The target is a nucleotidyltransferase from the candidate phyla of bacteria.

Target sequence: MTERQRFSLELHEREGVVQPIVAQLAQHPEIFAIVLYGSFLDSETFRDIDLALLVDEHKLPPESFLEYELDLLEELAHLSKFPLDIRIVNRAPVLFRYAVTKGRVLFCRDERAWVEFCERTWGEYLDFEPVARLYIQELARG

Starting binder sequence: GFSPEELEAMDRRLEIMRLVAKSEKHLFKGELAKAKEALEADIPDPEYKELAALAKKAETEDELFDVIMDFVYRPPSQ

Predicted starting complex, target first:
């Protein structure tokens, strides 16, 4: 297996790379928020542009999420200078959702939906990580 | 631009993910046998071969769904 290529781009140049992609994605009414995360956000090198989507499940049912992601990759291929990774975050595992809540929101159509998503994710993450809960409890006692 | 080798690798990744999507759609319909059959394609990719082996061992819809979700939502690249 050939190792995946890593790329380097100055942080100040990365906004211009992602902006056309975000502009196209924002035209999809079912997308509530677009979040940049992973190594493209904060590392010297990266393998792809990682974007997470929070979507409206009344317009896009969960059984169509993966196919929708792949259709978007094909739609957006011509706009991206680097490999693109698009993932719907709505029903992702808690650790993935938590990582996305720490990302940078590039577009938000429904701020309430985004805040509710973050609050739910952080509540579930604390239940998942009992050491973090014990630490918080100790701080409250002192 | 991308080299011919990079384009081929990207096409292979899309092929794999389309099979995963087909498998997941069958799971939403309660069709375990067809969901497993979707992942029986012979693709020369080590990560896919691991997925296919785990999918073959799955005995319930929940087991196969977990296998698919672990593959799809791996932690972000560093």
């Amino acid at each position: 297996m050939t190792e995946r290529q890593r790329f380097s781009l100055e942080l100040h140049e990365r906004e211009g790379v992602v902006q056309p992609i975000v502009a196209q994605l924002a035209q999809h009414p079912e997308i509530f928020a677009i979040v940049l995360y992973g190594s493209f956000l904060d590392s010297e090198t990266f393998r792809d542009i990682d974007l997470a989507l929070l979507v409206d499940e009344h317009k896009l049912p969960p059984e169509s999420f993966l196919e929708y992601e792949l259709d978007l990759l094909e739609e957006l291929a011509h706009l991206s200078k680097f490999p693109l990774d698009i993932r719907i975050v709505n029903r992702a595992p808690v650790l993935f959702r938590y990582a996305v809540t720490k990302g940078r929101v590039l577009f938000c159509r429904d701020e309430r939906a985004w805040v509710e998503f973050c609050e739910r994710t952080w509540g579930e993450y604390l239940d998942f990580e009992p050491v973090a809960r014990l630490y918080i409890q100790e701080l409250a006692r002192g | 631009g991308f080299s011919p080798e990079e384009l081929e690798a990207m096409d292979r990744r899309l092929e794999i993910m389309r099979l995963v999507a087909k498998s997941e759609k069958h799971l939403f319909k309660g069709e375990l046998a067809k969901a497993k059959e979707a992942l029986e394609a012979d693709i020369p990719d080590p990560e896919y071969k691991e997925l296919a082996a785990l999918a073959k061992k799955a005995e319930t819809e929940d087991e196969l769904f977990d296998v698919i979700m672990d593959f799809v939502y791996r932690p972000p690249s560093q």

Every structure and outcome here comes from comparing computed models, and none has been measured.

Trial 1. The binder's Met69, in helix 4, only grazes the target's Arg91. Does Met69Glu bring any predicted binding benefit over the starting design?

Prediction: Yes, a large one. Glu69 packs against the target's Pro93, and the binder's Val72 gains packing with the target's Arg87. Helix 4 may sit more snugly, and an acid plausibly suits the positive charge of Arg91, although no salt bridge appears. This variant becomes the incumbent, the best design so far and the base for the next swap.

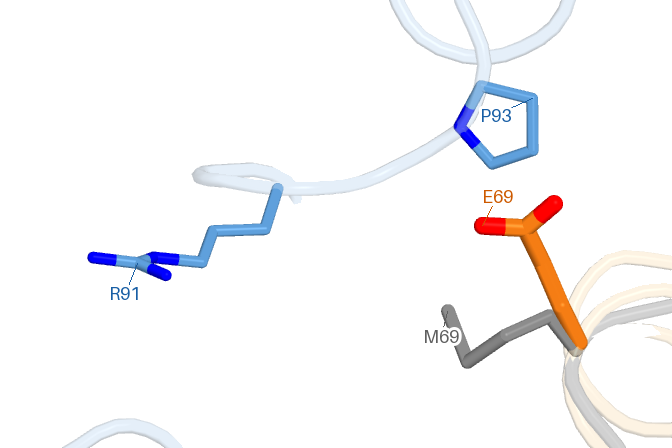
Met69Glu beside the target's Arg91 and Pro93, with the old side chain gray, the new one orange and target residues blue. These views use one predicted model apiece and draw its polar contacts as dashes; the text goes by what most predictions agree on, which may be fewer bonds.

Trial 2. The binder's loop residue Asp42 has no steady target contact, and its terminal Gln78 brushes the target's Arg6. If Asp42Pro + Gln78Asn were the only difference from the incumbent, would modelled binding remain the same?

Prediction: Yes, about the same. Pro42 also makes no steady contact, Asn78 skims the target's Met1, Glu3, Arg4 and Arg47, and the binder's Val72 loses its packing with Arg87. Both swaps seem too peripheral to matter much, and neither is kept.

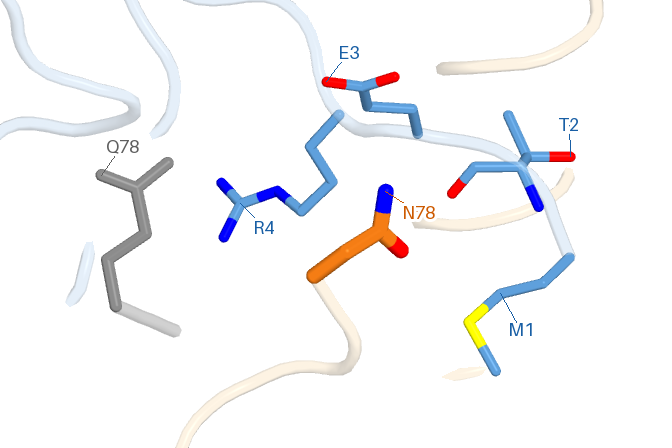
Gln78Asn with the target's Met1 through Arg4, the old binder overlaid on the new pose.

Trial 3. The binder's Glu24, in helix 1, rests against the target's Leu66. Can Glu24Thr be regarded as beneficial for predicted engagement of the target?

Prediction: No, it is strongly detrimental, leaving no reliable binding pose. Glutamate's carbon stem can cover a leucine despite its charged tip. Threonine is shorter and less comfortable in a helix, and either difference could explain the loss.

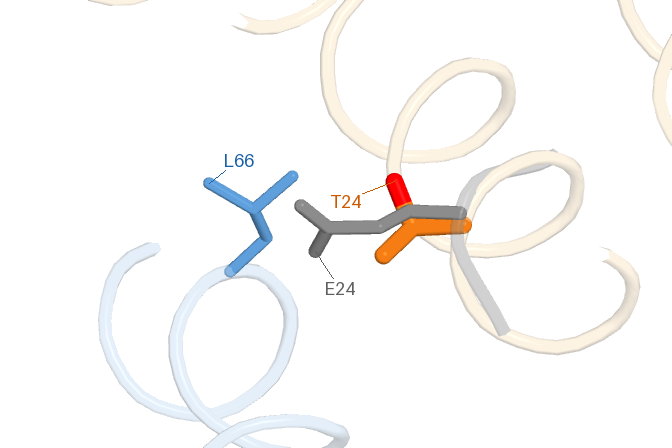
Glu24Thr overlaid on the incumbent's pose, beside the target's Leu66.

Trial 4. The binder's Phe2, in the opening loop, packs against the target's Phe82 and Pro83, while its Glu6, in helix 1, hardly reaches the target's Gln5. Does Phe2Arg + Glu6Gln retain, exceed or fall short of the incumbent's expected binding?

Prediction: It falls short. Gln6 gains a hydrogen bond to Gln5, but Arg2 keeps only a glancing contact with Phe82 and Pro83. Losing an aromatic ring from that nonpolar patch probably outweighs the new bond, though the swaps are not tested separately.

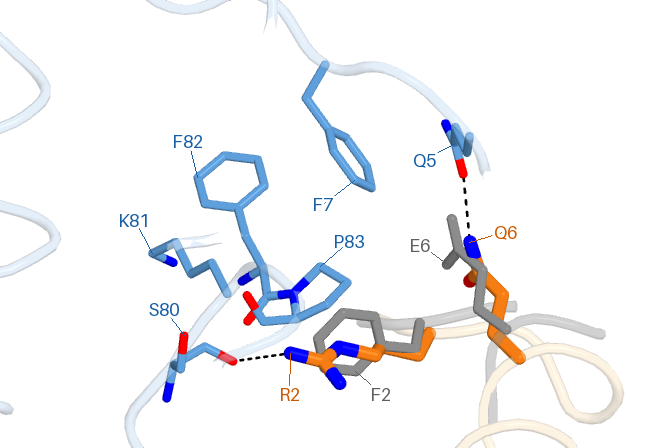
Phe2Arg + Glu6Gln with the target's Gln5, Phe7, Phe82 and Pro83.

Trial 5. Consider Glu37Ala, at a position in binder helix 2 with no lasting target contact. Does it raise, lower or preserve computed binding?

Prediction: It preserves it. Ala37 likewise stays clear of the target, and alanine suits a helix, so there is probably little to gain or lose. The incumbent stays.

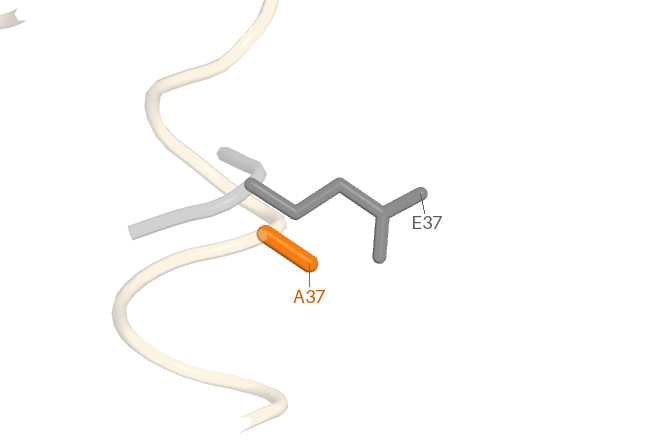
Glu37Ala, with no target residue close enough to draw.

Trial 6. The binder's Arg18, in helix 1, lies against the target's Leu70 and forms salt bridges with Asp71 and Glu74. Its Tyr73, in helix 4, packs against the target's Arg87, Ala92, Pro93 and Phe96. Is any binding benefit predicted from Arg18His + Tyr73Asp?

Prediction: None. The pair is a severe liability, and the binder cannot be placed with confidence. Histidine is shorter than arginine and mostly uncharged, while aspartate brings a charge to a largely nonpolar site. Either could be responsible.

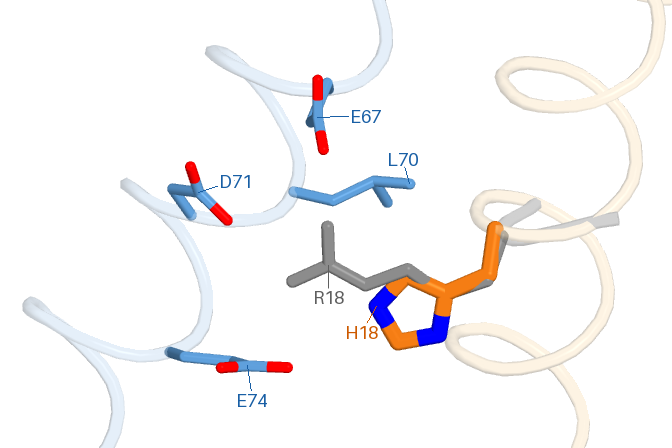
Arg18His overlaid on the incumbent's pose, near the target's Leu70, Asp71 and Glu74.

Trial 7. The ring of the binder's Tyr73 sits among the target's Arg87, Ala92, Pro93 and Phe96. If Tyr73Ile were the only change, would predicted binding remain the same?

Prediction: No, it would drop sharply, with no dependable pose. Isoleucine is hydrophobic, so that property alone appears insufficient. The site probably needs tyrosine's reach and flat ring, and perhaps its hydroxyl, which bonds to the backbone of the target's Ile88 in the starting model.

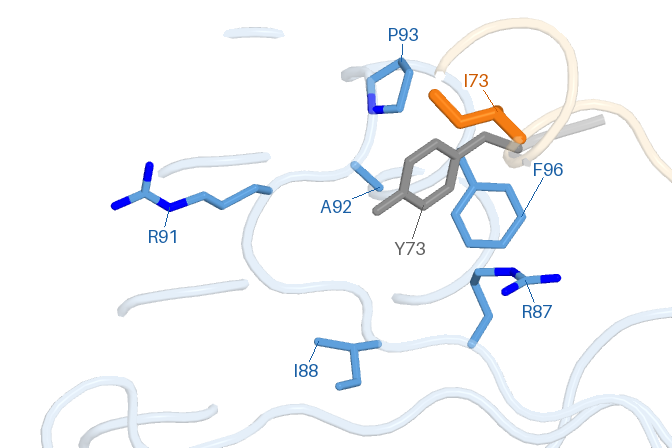
Tyr73Ile overlaid on the incumbent's pose, among the target's Arg87, Ile88, Ala92, Pro93 and Phe96.

Trial 8. The binder's Val72, in helix 4, packs against the target's Leu66 and Arg87 and makes a backbone hydrogen bond to Arg87. Can Val72Tyr be expected to help engage the target?

Prediction: No, it is highly detrimental, and no convincing complex emerges. Valine fits where the two chains come close together, and a much larger ring would probably force them apart.

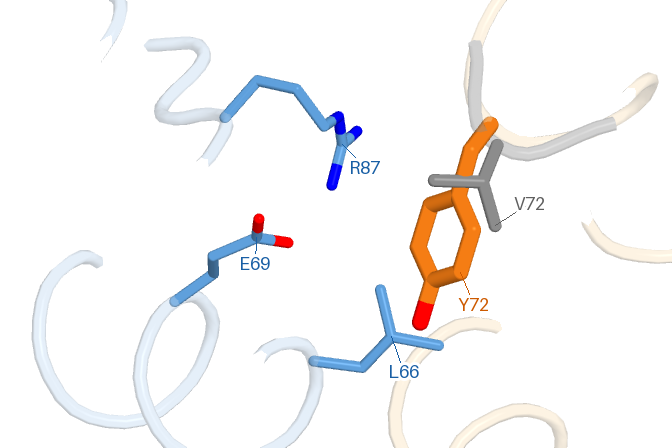
Val72Tyr overlaid on the incumbent's pose, near the target's Leu66, Glu69 and Arg87.

Trial 9. The binder's Arg18 covers the target's Leu70 and pairs with Asp71 and Glu74. Does Arg18Ala retain, exceed or fall short of the incumbent's modelled binding?

Prediction: It falls far short, and the pose becomes uncertain. Alanine suits a helix, so the likely cause is the loss of arginine's long stem and positive tip, which together match a leucine beside two acids.

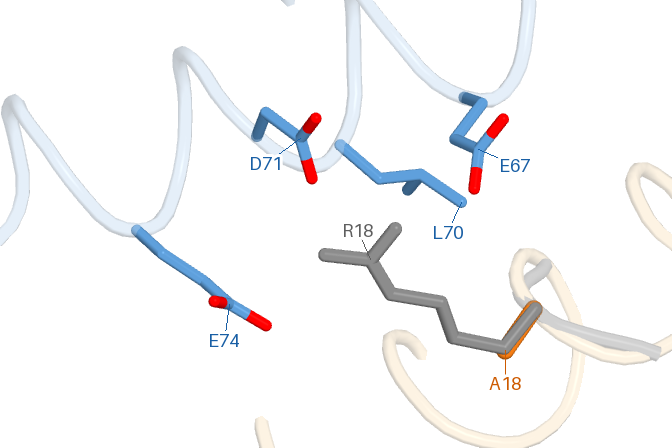
Arg18Ala overlaid on the incumbent's pose, near the target's Leu70, Asp71 and Glu74.

Trial 10. Consider Phe28Pro + Pro46Met. The binder's Phe28, in helix 1, leans on the target's Pro62 and Glu63, and its Pro46, in helix 3, on the target's Met1. Does the pair raise, lower or preserve expected binding?

Prediction: It lowers it greatly, and no trustworthy pose remains. Pro28 removes an aromatic contact and may distort its helix, while Met46 gives up proline's rigidity. Their effects cannot be separated.

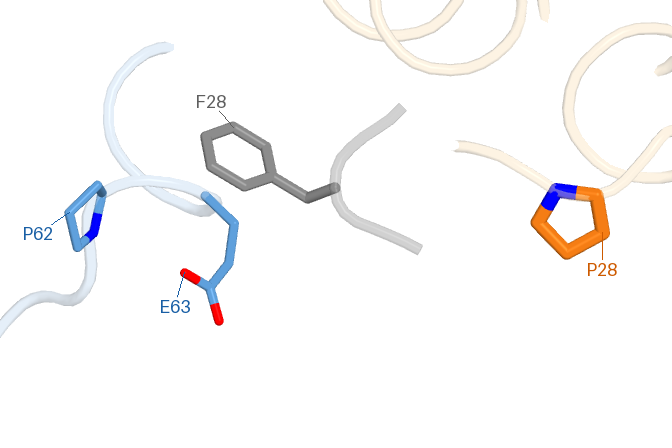
Phe28Pro overlaid on the incumbent's pose, beside the target's Pro62 and Glu63.

Trial 11. The binder's Glu6 only brushes the target's Gln5, and its Ala38, in helix 2, has no steady target contact. Does Glu6Leu + Ala38Val offer any predicted binding benefit?

Prediction: Yes, a clear one. Leu6 packs against the target's Gln5 and Phe7, and the binder's Met10 now meets the target's Pro83. Val38 stays off the interface. A wider hydrophobic patch around Leu6 is the likelier explanation, though neither swap is tried alone. Both pass into the new incumbent.

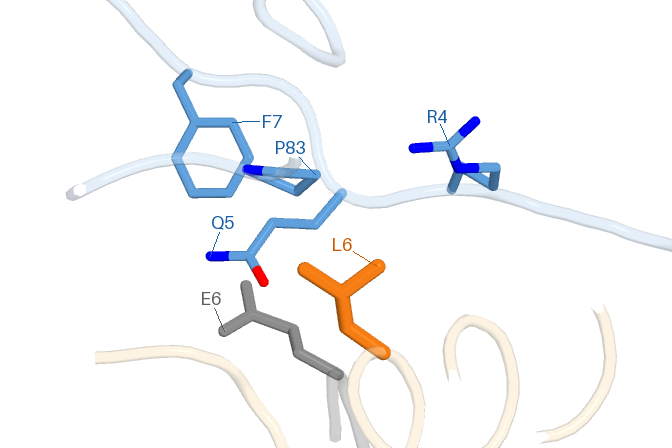
Glu6Leu with the target's Arg4, Gln5, Phe7 and Pro83.

Trial 12. The binder's Tyr73 still nestles against the target's Arg87, Ala92, Pro93 and Phe96. With Tyr73Asp as the only difference from the incumbent, would computed binding remain the same?

Prediction: No, it would fall steeply, with no reliable placement. Even with Arg87 nearby, a small acid seems unable to replace the ring's packing. This swap could therefore account for trial 6 by itself.

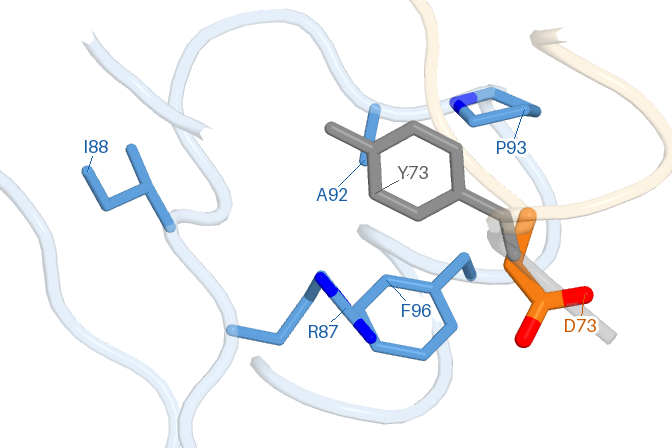
Tyr73Asp overlaid on the incumbent's pose, among the target's Arg87, Ala92, Pro93 and Phe96.

Trial 13. The binder's Arg18 meets the target's Leu70, Asp71 and Glu74, and its Tyr73 occupies the site around the target's Pro93 and Phe96. Can Arg18His + Tyr73Glu be regarded as beneficial for modelled engagement?

Prediction: No, it is very detrimental, and the pose cannot be trusted. Glutamate reaches farther than aspartate but still lacks a ring, and histidine probably cannot sustain the salt bridges. Neither is tested alone, so their shares of the loss are unknown.

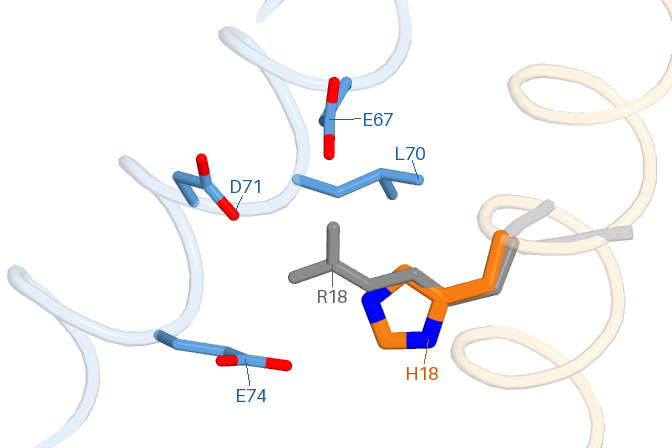
Arg18His overlaid on the incumbent's pose, with the target's Glu67, Leu70, Asp71 and Glu74.

Trial 14. The binder's Phe2 now packs against the target's Phe7, Lys81, Phe82 and Pro83, and its Phe28 against the target's Pro62 and Glu63. Does Phe2Trp + Phe28His retain, exceed or fall short of the incumbent's predicted binding?

Prediction: It falls far short. Trp2 keeps Lys81 and Phe82 and hydrogen bonds to the Lys81 backbone, but loses Phe7 and Pro83. His28 keeps only Glu63. The binder's Gln78 gains a backbone hydrogen bond to the target's Arg47. The new bonds apparently cannot repay the nonpolar packing lost at both sites, and either swap may dominate.

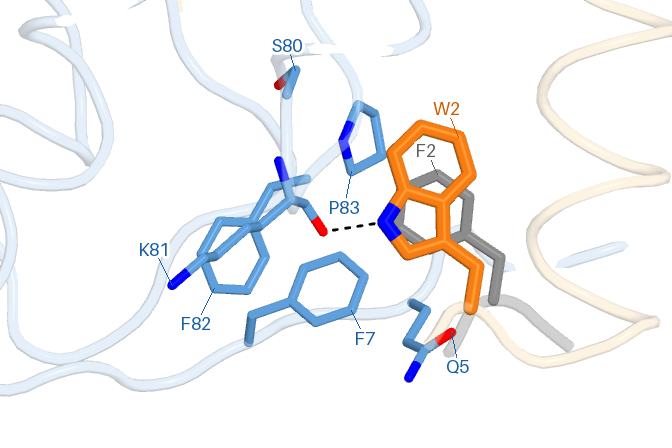
Phe2Trp with the target's Phe7, Lys81, Phe82 and Pro83.

Trial 15. Consider Ala21Leu + Phe28Thr, both in binder helix 1. Ala21 sits against the target's Leu66, and Phe28 against Pro62 and Glu63. Does the pair raise, lower or preserve computed binding?

Prediction: It lowers it substantially, leaving no credible pose. Leucine may crowd a gap sized for alanine, and threonine probably covers less than phenylalanine. Either or both could be the cause.

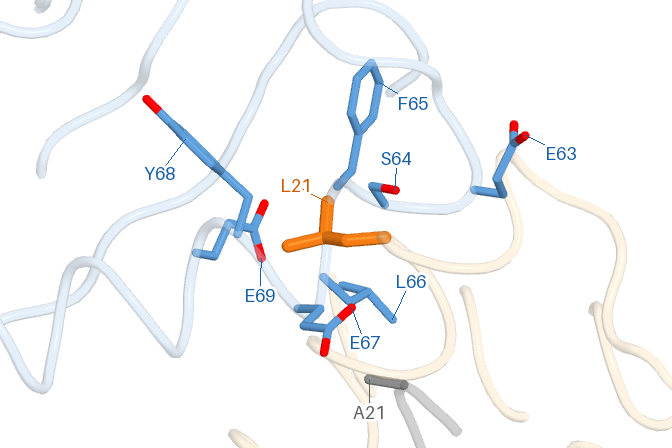
Ala21Leu overlaid on the incumbent's pose, beside the target's Glu63 through Glu69.

Trial 16. In binder helix 1, Leu14 packs against the target's Leu70 and Glu74, while Glu15 has no lasting target contact. Is any binding benefit expected from Leu14Arg + Glu15Arg?

Prediction: Yes, a clear benefit. Arg14 only skims Leu70 and Glu74, and Arg15 makes no steady contact, so direct contacts do not explain the gain. The added positive charge may attract the target's acidic helix, which carries Glu67, Asp71 and Glu74. Both swaps are carried forward, with the credit shared in unknown proportion.

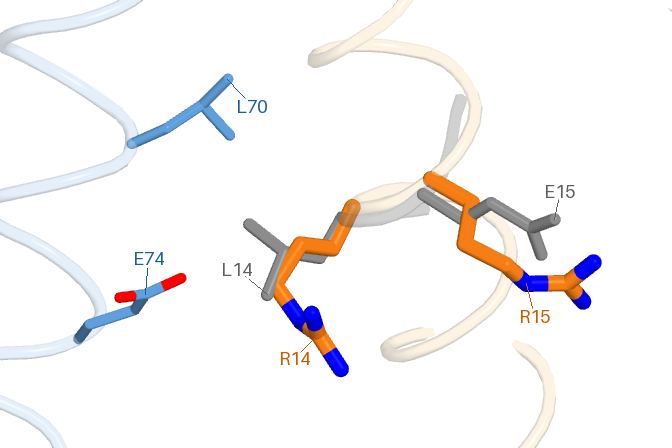
Leu14Arg + Glu15Arg with the target's Leu70 and Glu74.

Trial 17. The binder's loop residues Asp45 and Pro76 both lack steady target contacts. If Asp45Ser + Pro76Arg were the only difference from the incumbent, would predicted binding remain the same?

Prediction: Yes, essentially. Ser45 stays clear, while Arg76 forms a salt bridge with the target's Asp48. A bridge from a flexible tail may be worth little once lost water contacts and mobility are paid for. Neither swap is kept.

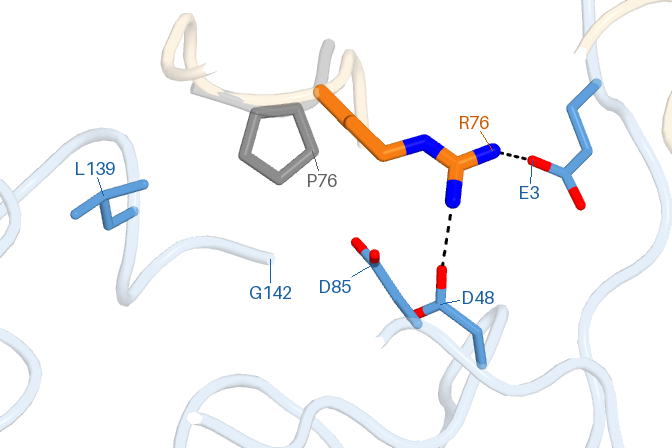
Pro76Arg with the target's Glu3, Asp48 and Asp85.

Trial 18. The binder's Arg13, in helix 1, lies close to the like charge of the target's Arg87. Can Arg13Leu be expected to benefit engagement of the target?

Prediction: No, it is strongly detrimental. Leu13 packs against the target's Met1, the binder shifts, and its Phe2 loses the target's Phe7. Removing the apparent repulsion may let the binder slide into a poorer position, though why arginine is preferred remains unclear.

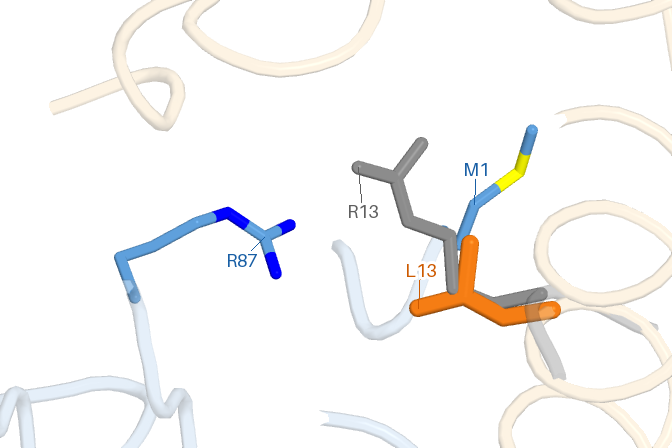
Arg13Leu with the target's Met1 and Arg87.

The best design overall is the incumbent from trial 16, carrying Glu6Leu + Leu14Arg + Glu15Arg + Ala38Val + Met69Glu. It is predicted to bind far better than the starting design, and its interface is modelled with confidence.

Final binder sequence: GFSPELLEAMDRRRRIMRLVAKSEKHLFKGELAKAKEVLEADIPDPEYKELAALAKKAETEDELFDVIEDFVYRPPSQ

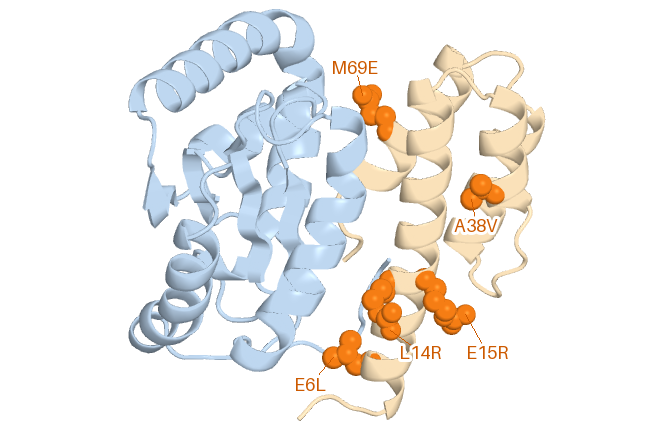
The final complex, with the target pale blue, the binder pale orange and side chains that differ from the start as orange spheres.

The predictions favor a binder whose helix 1 follows the target's acidic helix. That means a long, positive Arg18 for the target's Leu70, Asp71 and Glu74, and a long-stemmed Glu24 over the target's Leu66. The binder's Met17 adds packing on Leu70 and its Lys25 pairs with the target's Glu67, though neither is tested. On binder helix 4, the models favor aromatic Tyr73 against the target's Pro93 and Phe96, compact Val72 beside it, and glutamate over methionine at 69.

Paired swaps give more tentative support to the binder's Phe2 and Leu6 on the target's Phe7, Phe82 and Pro83 patch, a small Ala21, an aromatic Phe28, and arginines at 14 and 15.

The predictions argue against shortening binder residues 18 or 24, enlarging 72, removing the ring at 73, or trading Arg13 for leucine to relieve its apparent charge clash. They also discourage giving up nonpolar packing for a new hydrogen bond, and show little reward for a salt bridge on the binder's tail.